# Reading a nanobody interface with a carrier domain protein

The target is a carrier domain-containing protein from Bacteroidota. Its binding site is largely helical, with a hydrophobic patch bordered by acidic side chains.

Target sequence: MENFLEQMAEIMEVDSVKKEDAIQSFEAWDSLATLSIIALADEEYGVSLVNQEIIDSNTIEGLYNLIQSKK

Starting nanobody: QVQLQESGGGLVQAGGSLTLSCAVSGLLPGTKFLGWFRQAPGKEREFVAAILLSGDSPYYTDSVKGRFTISRDNAKNTVFLQMNSLKPEDTAVYYCAAMAFSRKSGGIRRLEVAYWGQGTQVTVSS

The two are predicted to dock like this:
């Protein structure tokens, strides 16, 4: 979890994120952020995400739980 | 050396179709996506579509979903953008792009465009 929070902070271009933060609430939320999440899941966790799944997970924790459920 | 060469742009009437091609050579192993961005006059370059190289999964910006299709010819390292139901607001220079994780800060996982094509003009008349 802590490594994932650090990676999400890098993607969102902020110092830190909380697991409760809404994914779409960040100013850096854009198409590159979405593609970065897809590439991160593929490379780091070996899982495939689609855009709608990312949106539907709502929060950083929701996204992490989605990725873990697909491992 | 990485080279991205676009082709297939042109003038088309609204409701028409075009297919853009991007010939890719010298692509580095760290590349995660190939895709298309566009820049309309007086506007910033914006994302259109991308394909994940590790499985050919396509991704689109909302304004083109259902109208544009990105695909890849694995044998020739070519990426295609099929553009249907074109609208005047699709008028732009279209750029092929290769996207990889930024390596500047080690642990950074935000993608950046590592290489841009020269661009091909698409003009949609009413």
């Amino acid at each position: 979890m802590e490594n994932f929070l650090e990676q999400m902070a890098e993607i969102m271009e902020v110092d830190s994120v909380k697991k409760e933060d809404a994914i779409q609430s960040f100013e850096a939320w854009d198409s590159l952020a979405t593609l970065s999440i897809i590439a991160l899941a593929d490379e780091e966790y070996g899982v495939s995400l689609v855009n709608q799944e990312i949106i539907d997970s709502n929060t950083i924790e929701g996204l992490y739980n989605l990725i873990q459920s697909k491992k | 050396q990485v080279q991205l060469q676009e082709s297939g742009g042109g003038l088309v009437q609204a409701g028409g179709s075009l297919t853009l091609s991007c010939a890719v050579s010298g692509l580095l192993p760290g590349t995660k996506f190939l895709g298309w961005f566009r820049q309309a006059p007086g506007k910033e370059r914006e994302f259109v579509a991308a394909i994940l190289l590790s499985g050919d999964s396509p991704y689109y910006t909302d304004s083109v979903k259902g109208r544009f299709t990105i695909s890849r010819d694995n044998a020739k390292n070519t990426v295609f953008l099929q553009m249907n139901s074109l609208k005047p607001e699709d008028t732009a220079v279209y750029y092929c792009a290769a996207m990889a994780f930024s390596r500047k800060s080690g642990g950074i996982r935000r993608l950046e465009v590592a290489y841009w094509g020269q661009g091909t003009q698409v003009t949609v008349s009413s």

Every structure and binding verdict here comes from computation rather than experiment. Residues are numbered sequentially along each chain, not by an antibody scheme.

The target's patch includes Leu35, Ile38 and Ala39, with Glu13 and Asp30 toward one end and Asp42 and Glu43 toward the other. The binder meets it with all three CDR loops and framework Phe47. Each candidate makes swaps in the baseline, the best design so far. Swapped residues always belong to the binder, and the partners they touch to the target.

## Candidate 1

Lysine 32 goes to proline, serine 54 to threonine and leucine 111 to phenylalanine. In CDR1, Lys32 touches target Ala39 and forms a salt bridge with Glu43. In CDR2, Ser54 hydrogen-bonds to Asp42. In CDR3, Leu111 rests against Leu35 and Ser36, and its backbone bonds to Ser36.

Under these swaps, predicted affinity drops sharply. No reliable docking emerges, so contacts cannot identify a cause, though proline necessarily gives up the salt bridge.

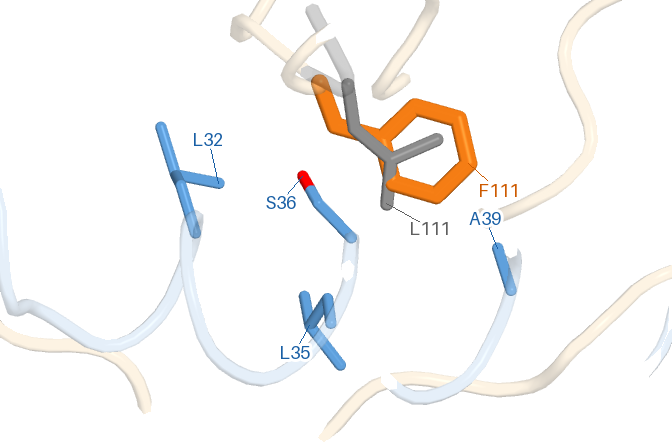
Leucine 111 to phenylalanine near target Leu35 and Ser36, with the old side chain gray, the new one orange and target residues blue. Throughout, dashed lines are the polar contacts of just the one model drawn; the description keeps to bonds found in a majority of the models.

## Candidate 2

Arginine 109 goes to lysine and leucine 111 to tyrosine, both in CDR3. Arg109 only grazes target Glu10, Ile11 and Ser36, while Leu111 lies against Leu35 and Ser36.

The short version: likely much worse binding. Lys109 skims Glu10, and binder Arg103 gains a salt bridge with Glu43. Tyr111 keeps Ser36 but loses Leu35, suggesting that a ring fits poorly against this helix.

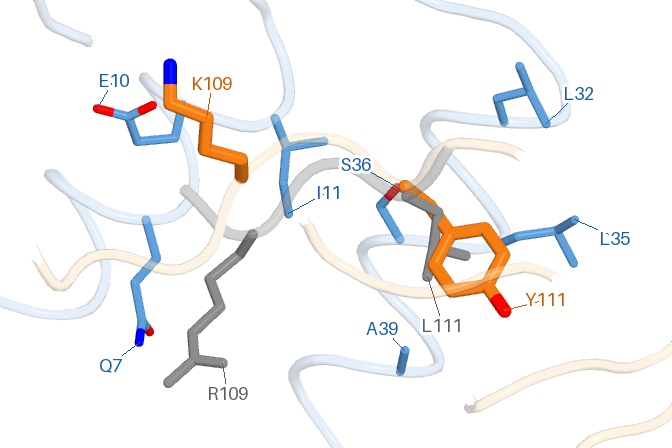
Leucine 111 to tyrosine and arginine 109 to lysine, near target Glu10, Leu35 and Ser36.

## Candidate 3

Lysine 32 goes to arginine and arginine 110 to tyrosine. Lys32 contacts target Ala39 and Glu43. Arg110, in CDR3, forms salt bridges with Glu13 and Asp30, bonds to the Ile11 backbone and lies against Ile11, Glu13 and Leu32.

This pair is worth a look because it is predicted to impair binding. Arg32 preserves the Glu43 bridge, but Tyr110 merely brushes the target. Removing a positive charge from between two acids is the likelier cost.

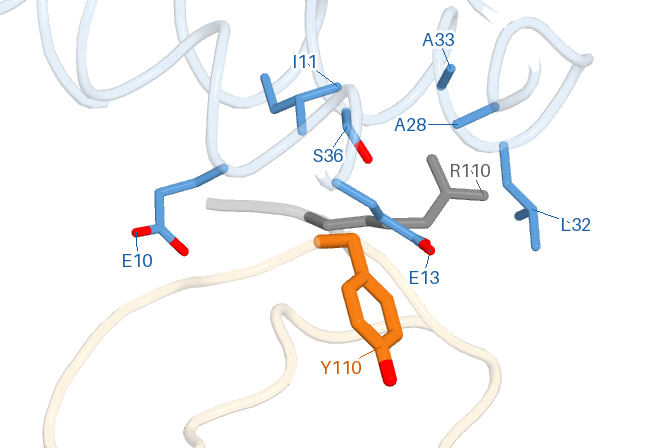
Arginine 110 to tyrosine, near target Ile11, Glu13 and Leu32.

## Candidate 4

Serine 54 goes to asparagine, tyrosine 59 to phenylalanine and phenylalanine 101 to leucine. Ser54 bonds to target Asp42. Tyr59, in CDR2, covers Leu35 and Ile38 and bonds to the Leu49 backbone. Phe101, in CDR3, touches Ala39.

The resulting complex is likely looser than the baseline's. These contacts all survive except the Leu49 bond, which needs tyrosine's hydroxyl. So small a difference does not clearly explain the result.

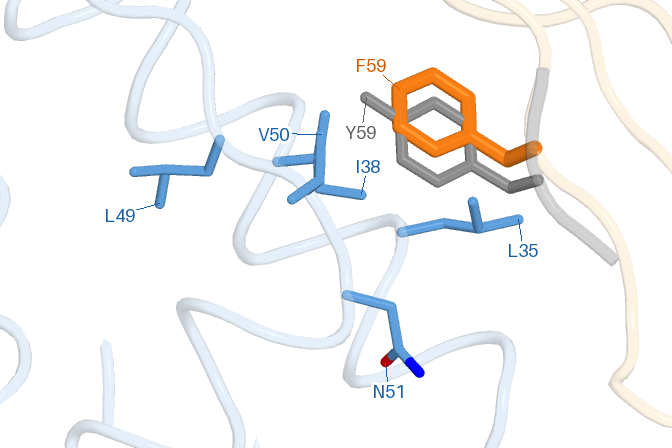
Tyrosine 59 to phenylalanine, near target Leu35, Ile38 and Leu49.

## Candidate 5

Here phenylalanine 33 to arginine, leucine 52 to glutamate and arginine 110 to leucine are examined. Phe33, in CDR1, covers target Leu35 and Ile38. Leu52, in CDR2, adjoins Asp42, and Arg110 bridges Glu13 and Asp30.

Predicted binding is greatly diminished, and the binder finds no dependable position. Each swap is chemically suspect: one puts charge on a hydrophobic patch, one sets acid beside acid, and one removes salt bridges.

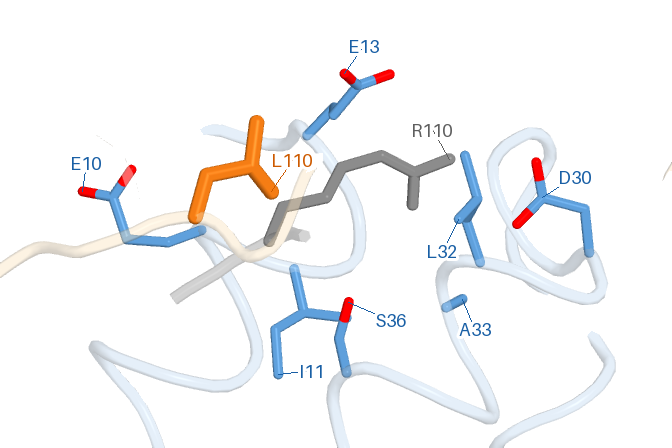
Arginine 110 to leucine near target Glu13 and Asp30, with the variant laid onto the baseline's pose.

## Candidate 6

Methionine 99 goes to tryptophan and glycine 107 to asparagine, both in CDR3. Met99 lightly touches target Leu32 and Leu35, while Gly107 has no lasting partner.

Applied to this binder, the swaps are predicted to be detrimental. Trp99 presses against both leucines, and Asn107 grazes Glu10 and Glu13. The added contact does not explain the decline; extra bulk or the loss of a flexible glycine might strain the loop.

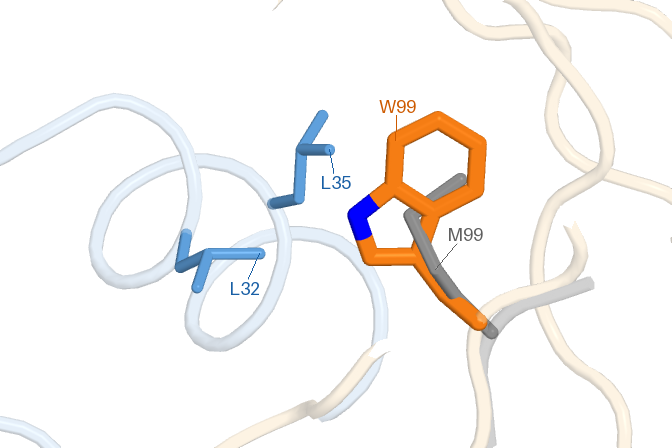
Methionine 99 to tryptophan, beside target Leu32 and Leu35.

## Candidate 7

Phenylalanine 33 goes to arginine, serine 54 to threonine and isoleucine 108 to tyrosine. Phe33 covers target Leu35 and Ile38, Ser54 bonds to Asp42, and Ile108, in CDR3, skims Glu10.

Under these swaps, expected affinity falls steeply, and the complex cannot be modelled with confidence. Both candidates carrying Arg33 behave this way, hinting that the patch resists charge. However, so do both carrying Thr54.

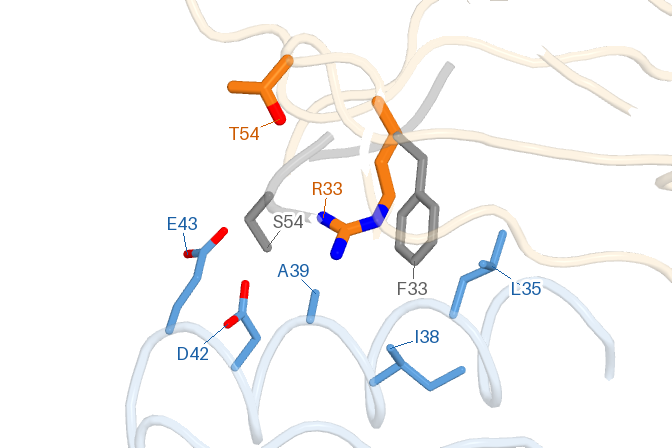
Phenylalanine 33 to arginine and serine 54 to threonine, near target Leu35, Ile38 and Asp42.

## Candidate 8

Alanine 50 goes to leucine, tyrosine 59 to phenylalanine and arginine 110 to serine. Ala50, in CDR2, grazes target Leu35. Tyr59 touches Leu35, Ile38 and Leu49, and Arg110 pairs with Glu13 and Asp30.

In short, binding is likely worse. Leu50 and Phe59 make hydrophobic contacts, but Ser110 holds nothing, probably being too short and lacking charge. Binder Phe33 also loses Ile38, and Leu111 loses its backbone bond to Ser36.

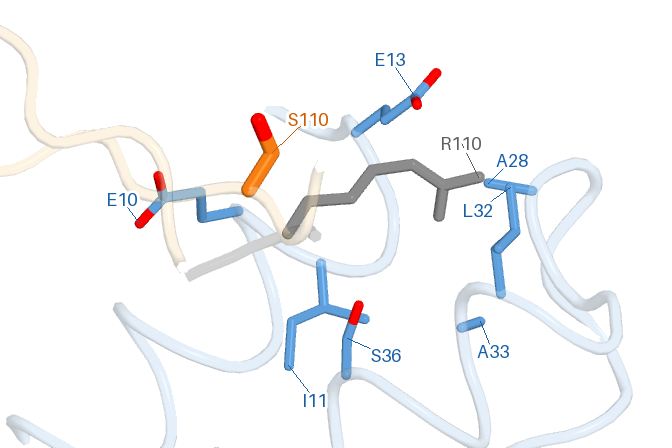
Arginine 110 to serine, near target Ile11, Glu13 and Leu32.

## Candidate 9

Phenylalanine 33 goes to leucine and arginine 110 to leucine. Phe33 lies over target Leu35 and Ile38, and Arg110 reaches Glu13 and Asp30.

The pair merits a look because it weakens modelled binding. Leu33 makes only slight contact, Leu110 settles against Glu10 and Ile11, and the Leu111 backbone bond disappears. Binder Lys104 gains a salt bridge with Glu10, apparently too little to compensate.

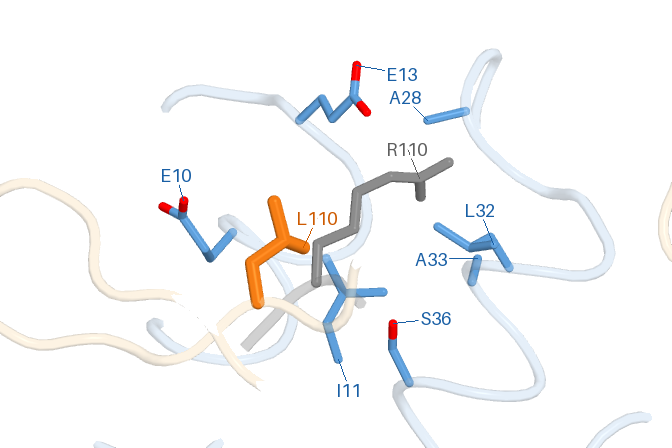
Arginine 110 to leucine, near target Glu10, Ile11 and Glu13.

## Candidate 10

Tyrosine 59 goes to isoleucine, phenylalanine 101 to threonine and arginine 110 to leucine. Tyr59 contacts target Leu35, Ile38 and Leu49, Phe101 touches Ala39, and Arg110 bridges Glu13 and Asp30.

This complex is likely looser than the baseline's. Ile59 retains the hydrophobic contacts, while Thr101 just brushes Glu43. Leu110 again rests on Glu10 and Ile11, and Leu111 again loses its backbone bond. Arg110 may therefore help position its neighbor.

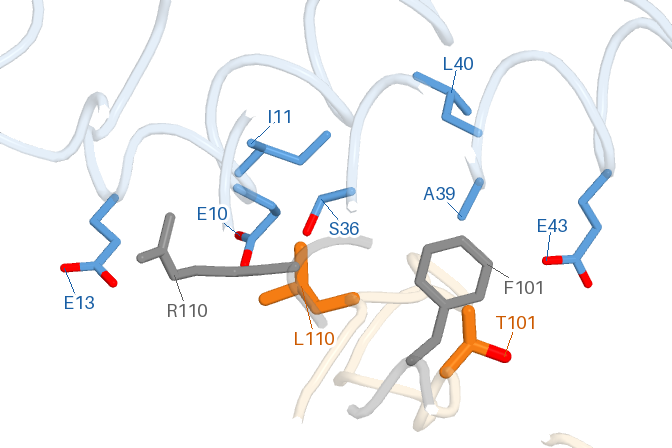
Arginine 110 to leucine and phenylalanine 101 to threonine, near target Glu10, Ile11, Ala39 and Glu43.

## Candidate 11

Here isoleucine 108 to tyrosine and arginine 110 to leucine are examined. Ile108 skims target Glu10, and Arg110 pairs with Glu13 and Asp30.

Computed binding is diminished. Tyr108 leans more fully on Glu10, but Leu110 only grazes Glu10 and Glu13. Added surface contact seems a poor trade for complementary charge.

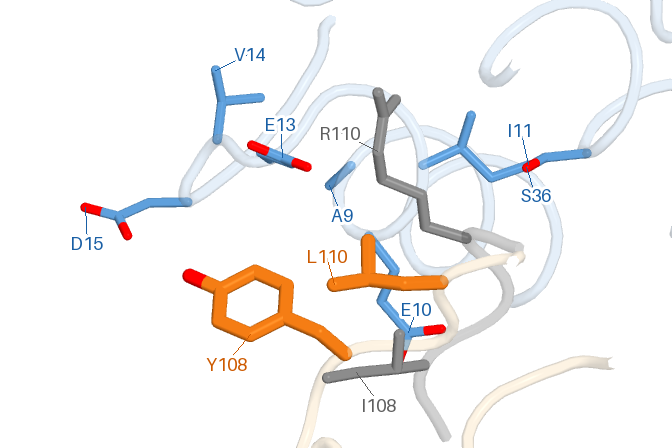
Arginine 110 to leucine and isoleucine 108 to tyrosine, near target Glu10, Ile11 and Glu13.

## Candidate 12

Tyrosine 59 goes to glutamate, isoleucine 108 to valine and arginine 110 to glutamate. Tyr59 touches target Leu35, Ile38 and Leu49, Ile108 grazes Glu10, and Arg110 bridges Glu13 and Asp30.

These swaps are predicted to be detrimental to binding. Glu59 keeps the hydrophobic contacts and bonds to the Asn51 backbone, and Val108 meets Glu10. Glu110, however, sits close to Glu10 and Glu13, probably turning attraction into repulsion.

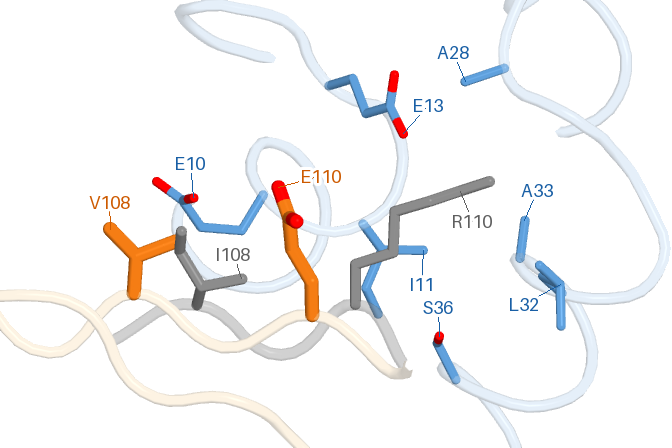
Arginine 110 to glutamate and isoleucine 108 to valine, near target Glu10 and Glu13.

## Candidate 13

Tyrosine 59 goes to isoleucine and phenylalanine 101 to proline. Tyr59 covers target Leu35 and Ile38 and bonds to the Leu49 backbone, while Phe101 touches Ala39.

Under these swaps, predicted affinity holds about steady. Ile59 keeps the hydrophobic contacts without the bond, and Pro101 has no consistent partner. Neither ring appears essential, which points toward Leu110 as the main liability in candidate 10.

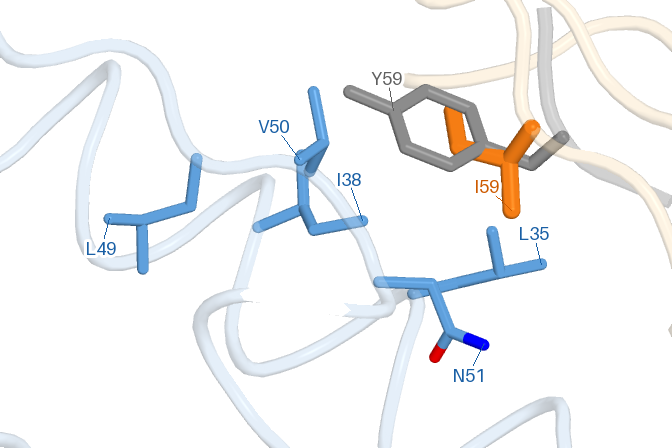
Tyrosine 59 to isoleucine, near target Leu35, Ile38 and Leu49.

## Candidate 14

Serine 57 goes to arginine and leucine 111 to isoleucine. Ser57, in CDR2, has no regular contact. Leu111 rests against target Leu35 and Ser36, with a backbone bond to Ser36.

The short version: likely better binding. Arg57 reaches Ser48 and hydrogen-bonds to it. Ile111 keeps Ser36 and trades Leu35 for Ala39, which binder Phe33 now touches too. Longer reach and a snugger aliphatic fit may both contribute. Both swaps carry forward into a new baseline.

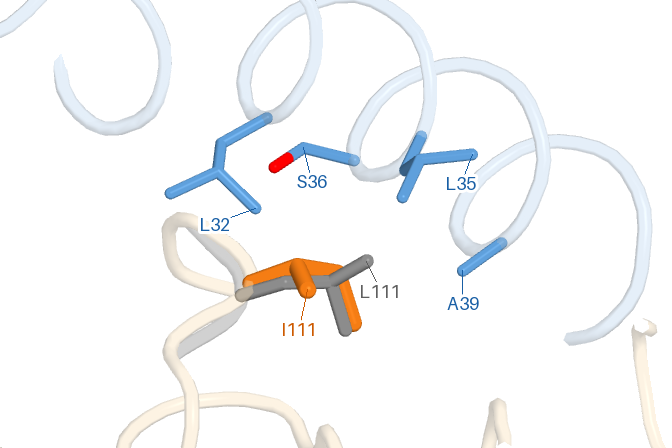
Leucine 111 to isoleucine, near target Leu35, Ser36 and Ala39.

## Candidate 15

Lysine 32 goes to tyrosine and phenylalanine 33 to tryptophan. Lys32 pairs with target Glu43, and Phe33 now covers Leu35, Ile38 and Ala39.

This pair deserves a look because it severely impairs predicted binding. Trp33 keeps all three contacts, but Tyr32 engages nothing, and binder Tyr59 exchanges its Leu49 bond for contact with Thr34 and Asn51. The lost salt bridge and the larger ring are both plausible causes.

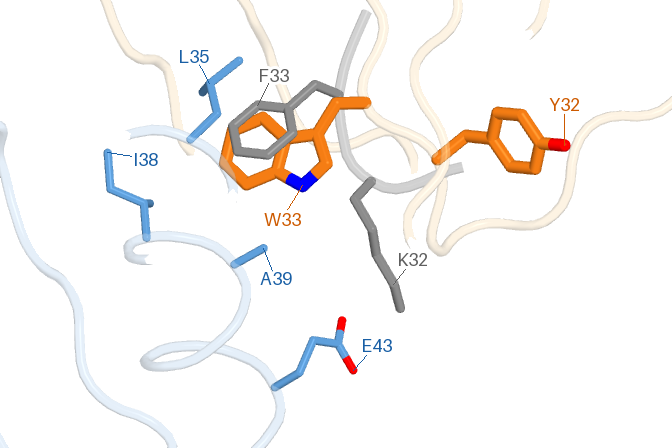
Phenylalanine 33 to tryptophan and lysine 32 to tyrosine, near target Leu35, Ile38, Ala39 and Glu43.

## Candidate 16

Alanine 50 goes to serine and isoleucine 111 to phenylalanine. Ala50 now sits against target Leu35, and Ile111 contacts Ser36 and Ala39.

The complex is likely far looser than the baseline's. Polar Ser50 only grazes Leu35, while Phe111 keeps its predecessor's contacts and adds Leu35. The contacts hardly explain so large a drop, but an aromatic at 111 accompanies it once more.

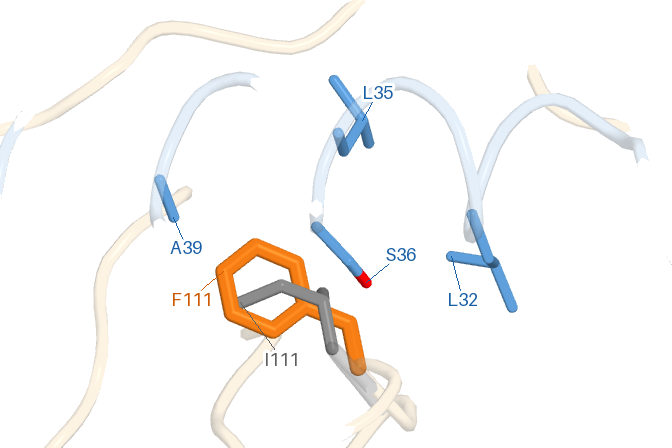
Isoleucine 111 to phenylalanine, near target Leu35, Ser36 and Ala39.

## Candidate 17

Here phenylalanine 33 to tyrosine and arginine 110 to lysine are examined. Phe33 covers target Leu35, Ile38 and Ala39. Arg110 bridges Glu13 and Asp30 and, in this baseline, bonds to the backbones of Ile11 and Ala28.

Expected binding is diminished. Lys110 keeps both bridges but drops the Ile11 bond. Tyr33 bonds to the Leu35 backbone yet loses Ile38, while binder Tyr59 loses its Leu49 bond and Ile111 loses Ala39. Shape may matter here as well as charge.

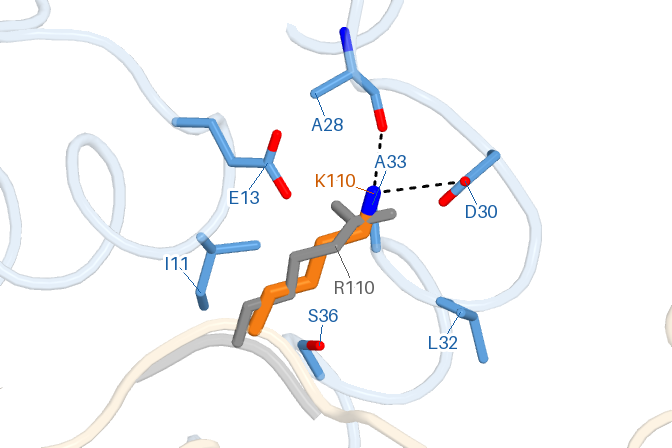
Arginine 110 to lysine, near target Ile11, Glu13, Ala28 and Asp30.

## Candidate 18

Isoleucine 108 goes to threonine and isoleucine 111 to tyrosine. Ile108 now lies against target Leu40 and Glu44, and Ile111 against Ser36 and Ala39.

Applied to this binder, the swaps are predicted to be strongly detrimental. Thr108 leaves its partners and skims Glu10. Tyr111 retains its contacts, but binder Phe101 loses Ala39 and Tyr59 its Leu49 bond. A ring at 111 may nudge other parts of the interface out of place.

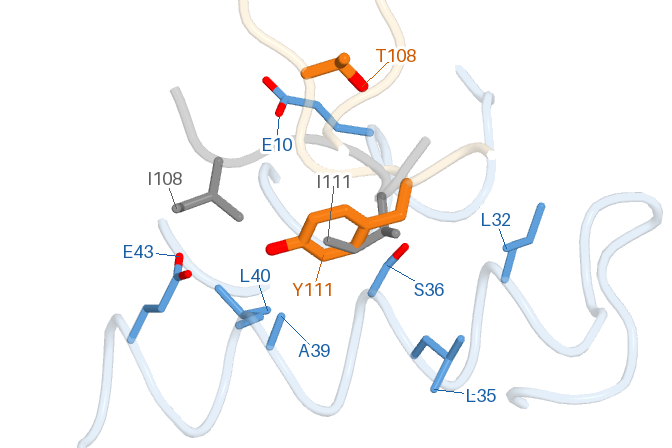
Isoleucine 111 to tyrosine and isoleucine 108 to threonine, near target Glu10, Ser36, Ala39 and Leu40.

## Candidate 19

Lysine 32 goes to arginine, tyrosine 59 to serine and arginine 109 to asparagine. Lys32 pairs with target Glu43, Tyr59 touches Ile38 and bonds to the Leu49 backbone, and Arg109 grazes Glu10 and Ile11.

Under these swaps, predicted affinity goes up. Arg32 preserves the salt bridge, and Ser59 only brushes Leu35 and Ile38. Asn109 settles against Glu10, binder Ser105 gains a hydrogen bond to that residue, and Ile108 adds Glu43. A better-seated CDR3 may be responsible, though no single swap can be credited. All three carry forward.

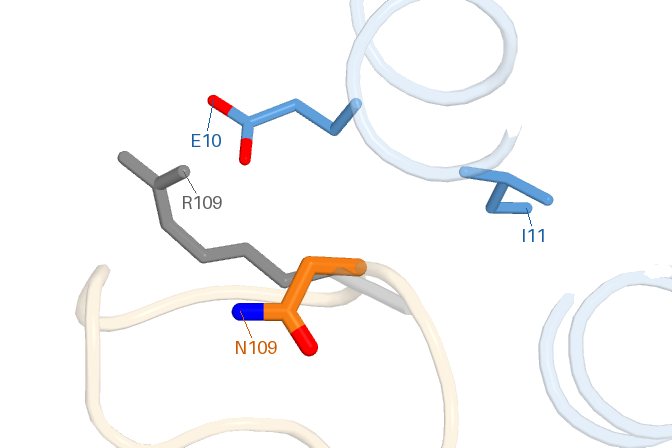
Arginine 109 to asparagine, near target Glu10 and Ile11.

## What the target asks of a binder

Candidate 19 is the best design overall, carrying Arg32, Arg57, Ser59, Asn109 and Ile111. It is predicted to bind better than the starting nanobody, with moderate confidence in the modelled interface.

Final sequence: QVQLQESGGGLVQAGGSLTLSCAVSGLLPGTRFLGWFRQAPGKEREFVAAILLSGDRPSYTDSVKGRFTISRDNAKNTVFLQMNSLKPEDTAVYYCAAMAFSRKSGGINRIEVAYWGQGTQVTVSS

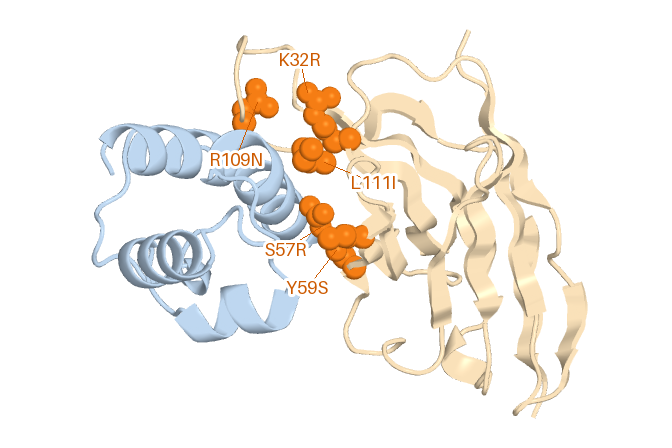
The final complex, with the target pale blue, the binder pale orange and side chains that differ from the start as orange spheres.

Because every candidate combines swaps, lessons about single positions are inferences. The predictions favor positive charges facing the target's acids. Binder Arg110 has the strongest support: it pairs with Asp30, touches Glu13 and bonds to the Ile11 and Ala28 backbones, and every candidate replacing it fares worse. Binder position 32 suits lysine or arginine opposite Glu43. Arg57 ends up pairing with Asp42, to which binder Ser54 also bonds.

Between these charges, the predictions favor closely fitted hydrophobic side chains. Binder Phe33 covers target Leu35, Ile38 and Ala39, supported by Phe47 and Ala50 against Leu35. Binder Ile111 meets Ser36 and Ala39, and Ile108 meets Leu40. Positions 59 and 101 appear more forgiving, and small polar residues at 105 and 109 can engage target Glu10.

The predictions argue against aromatic rings at binder position 111, replacements for Phe33 or Arg110, loss of the positive charge at 32, and acidic side chains facing the target's acidic rim.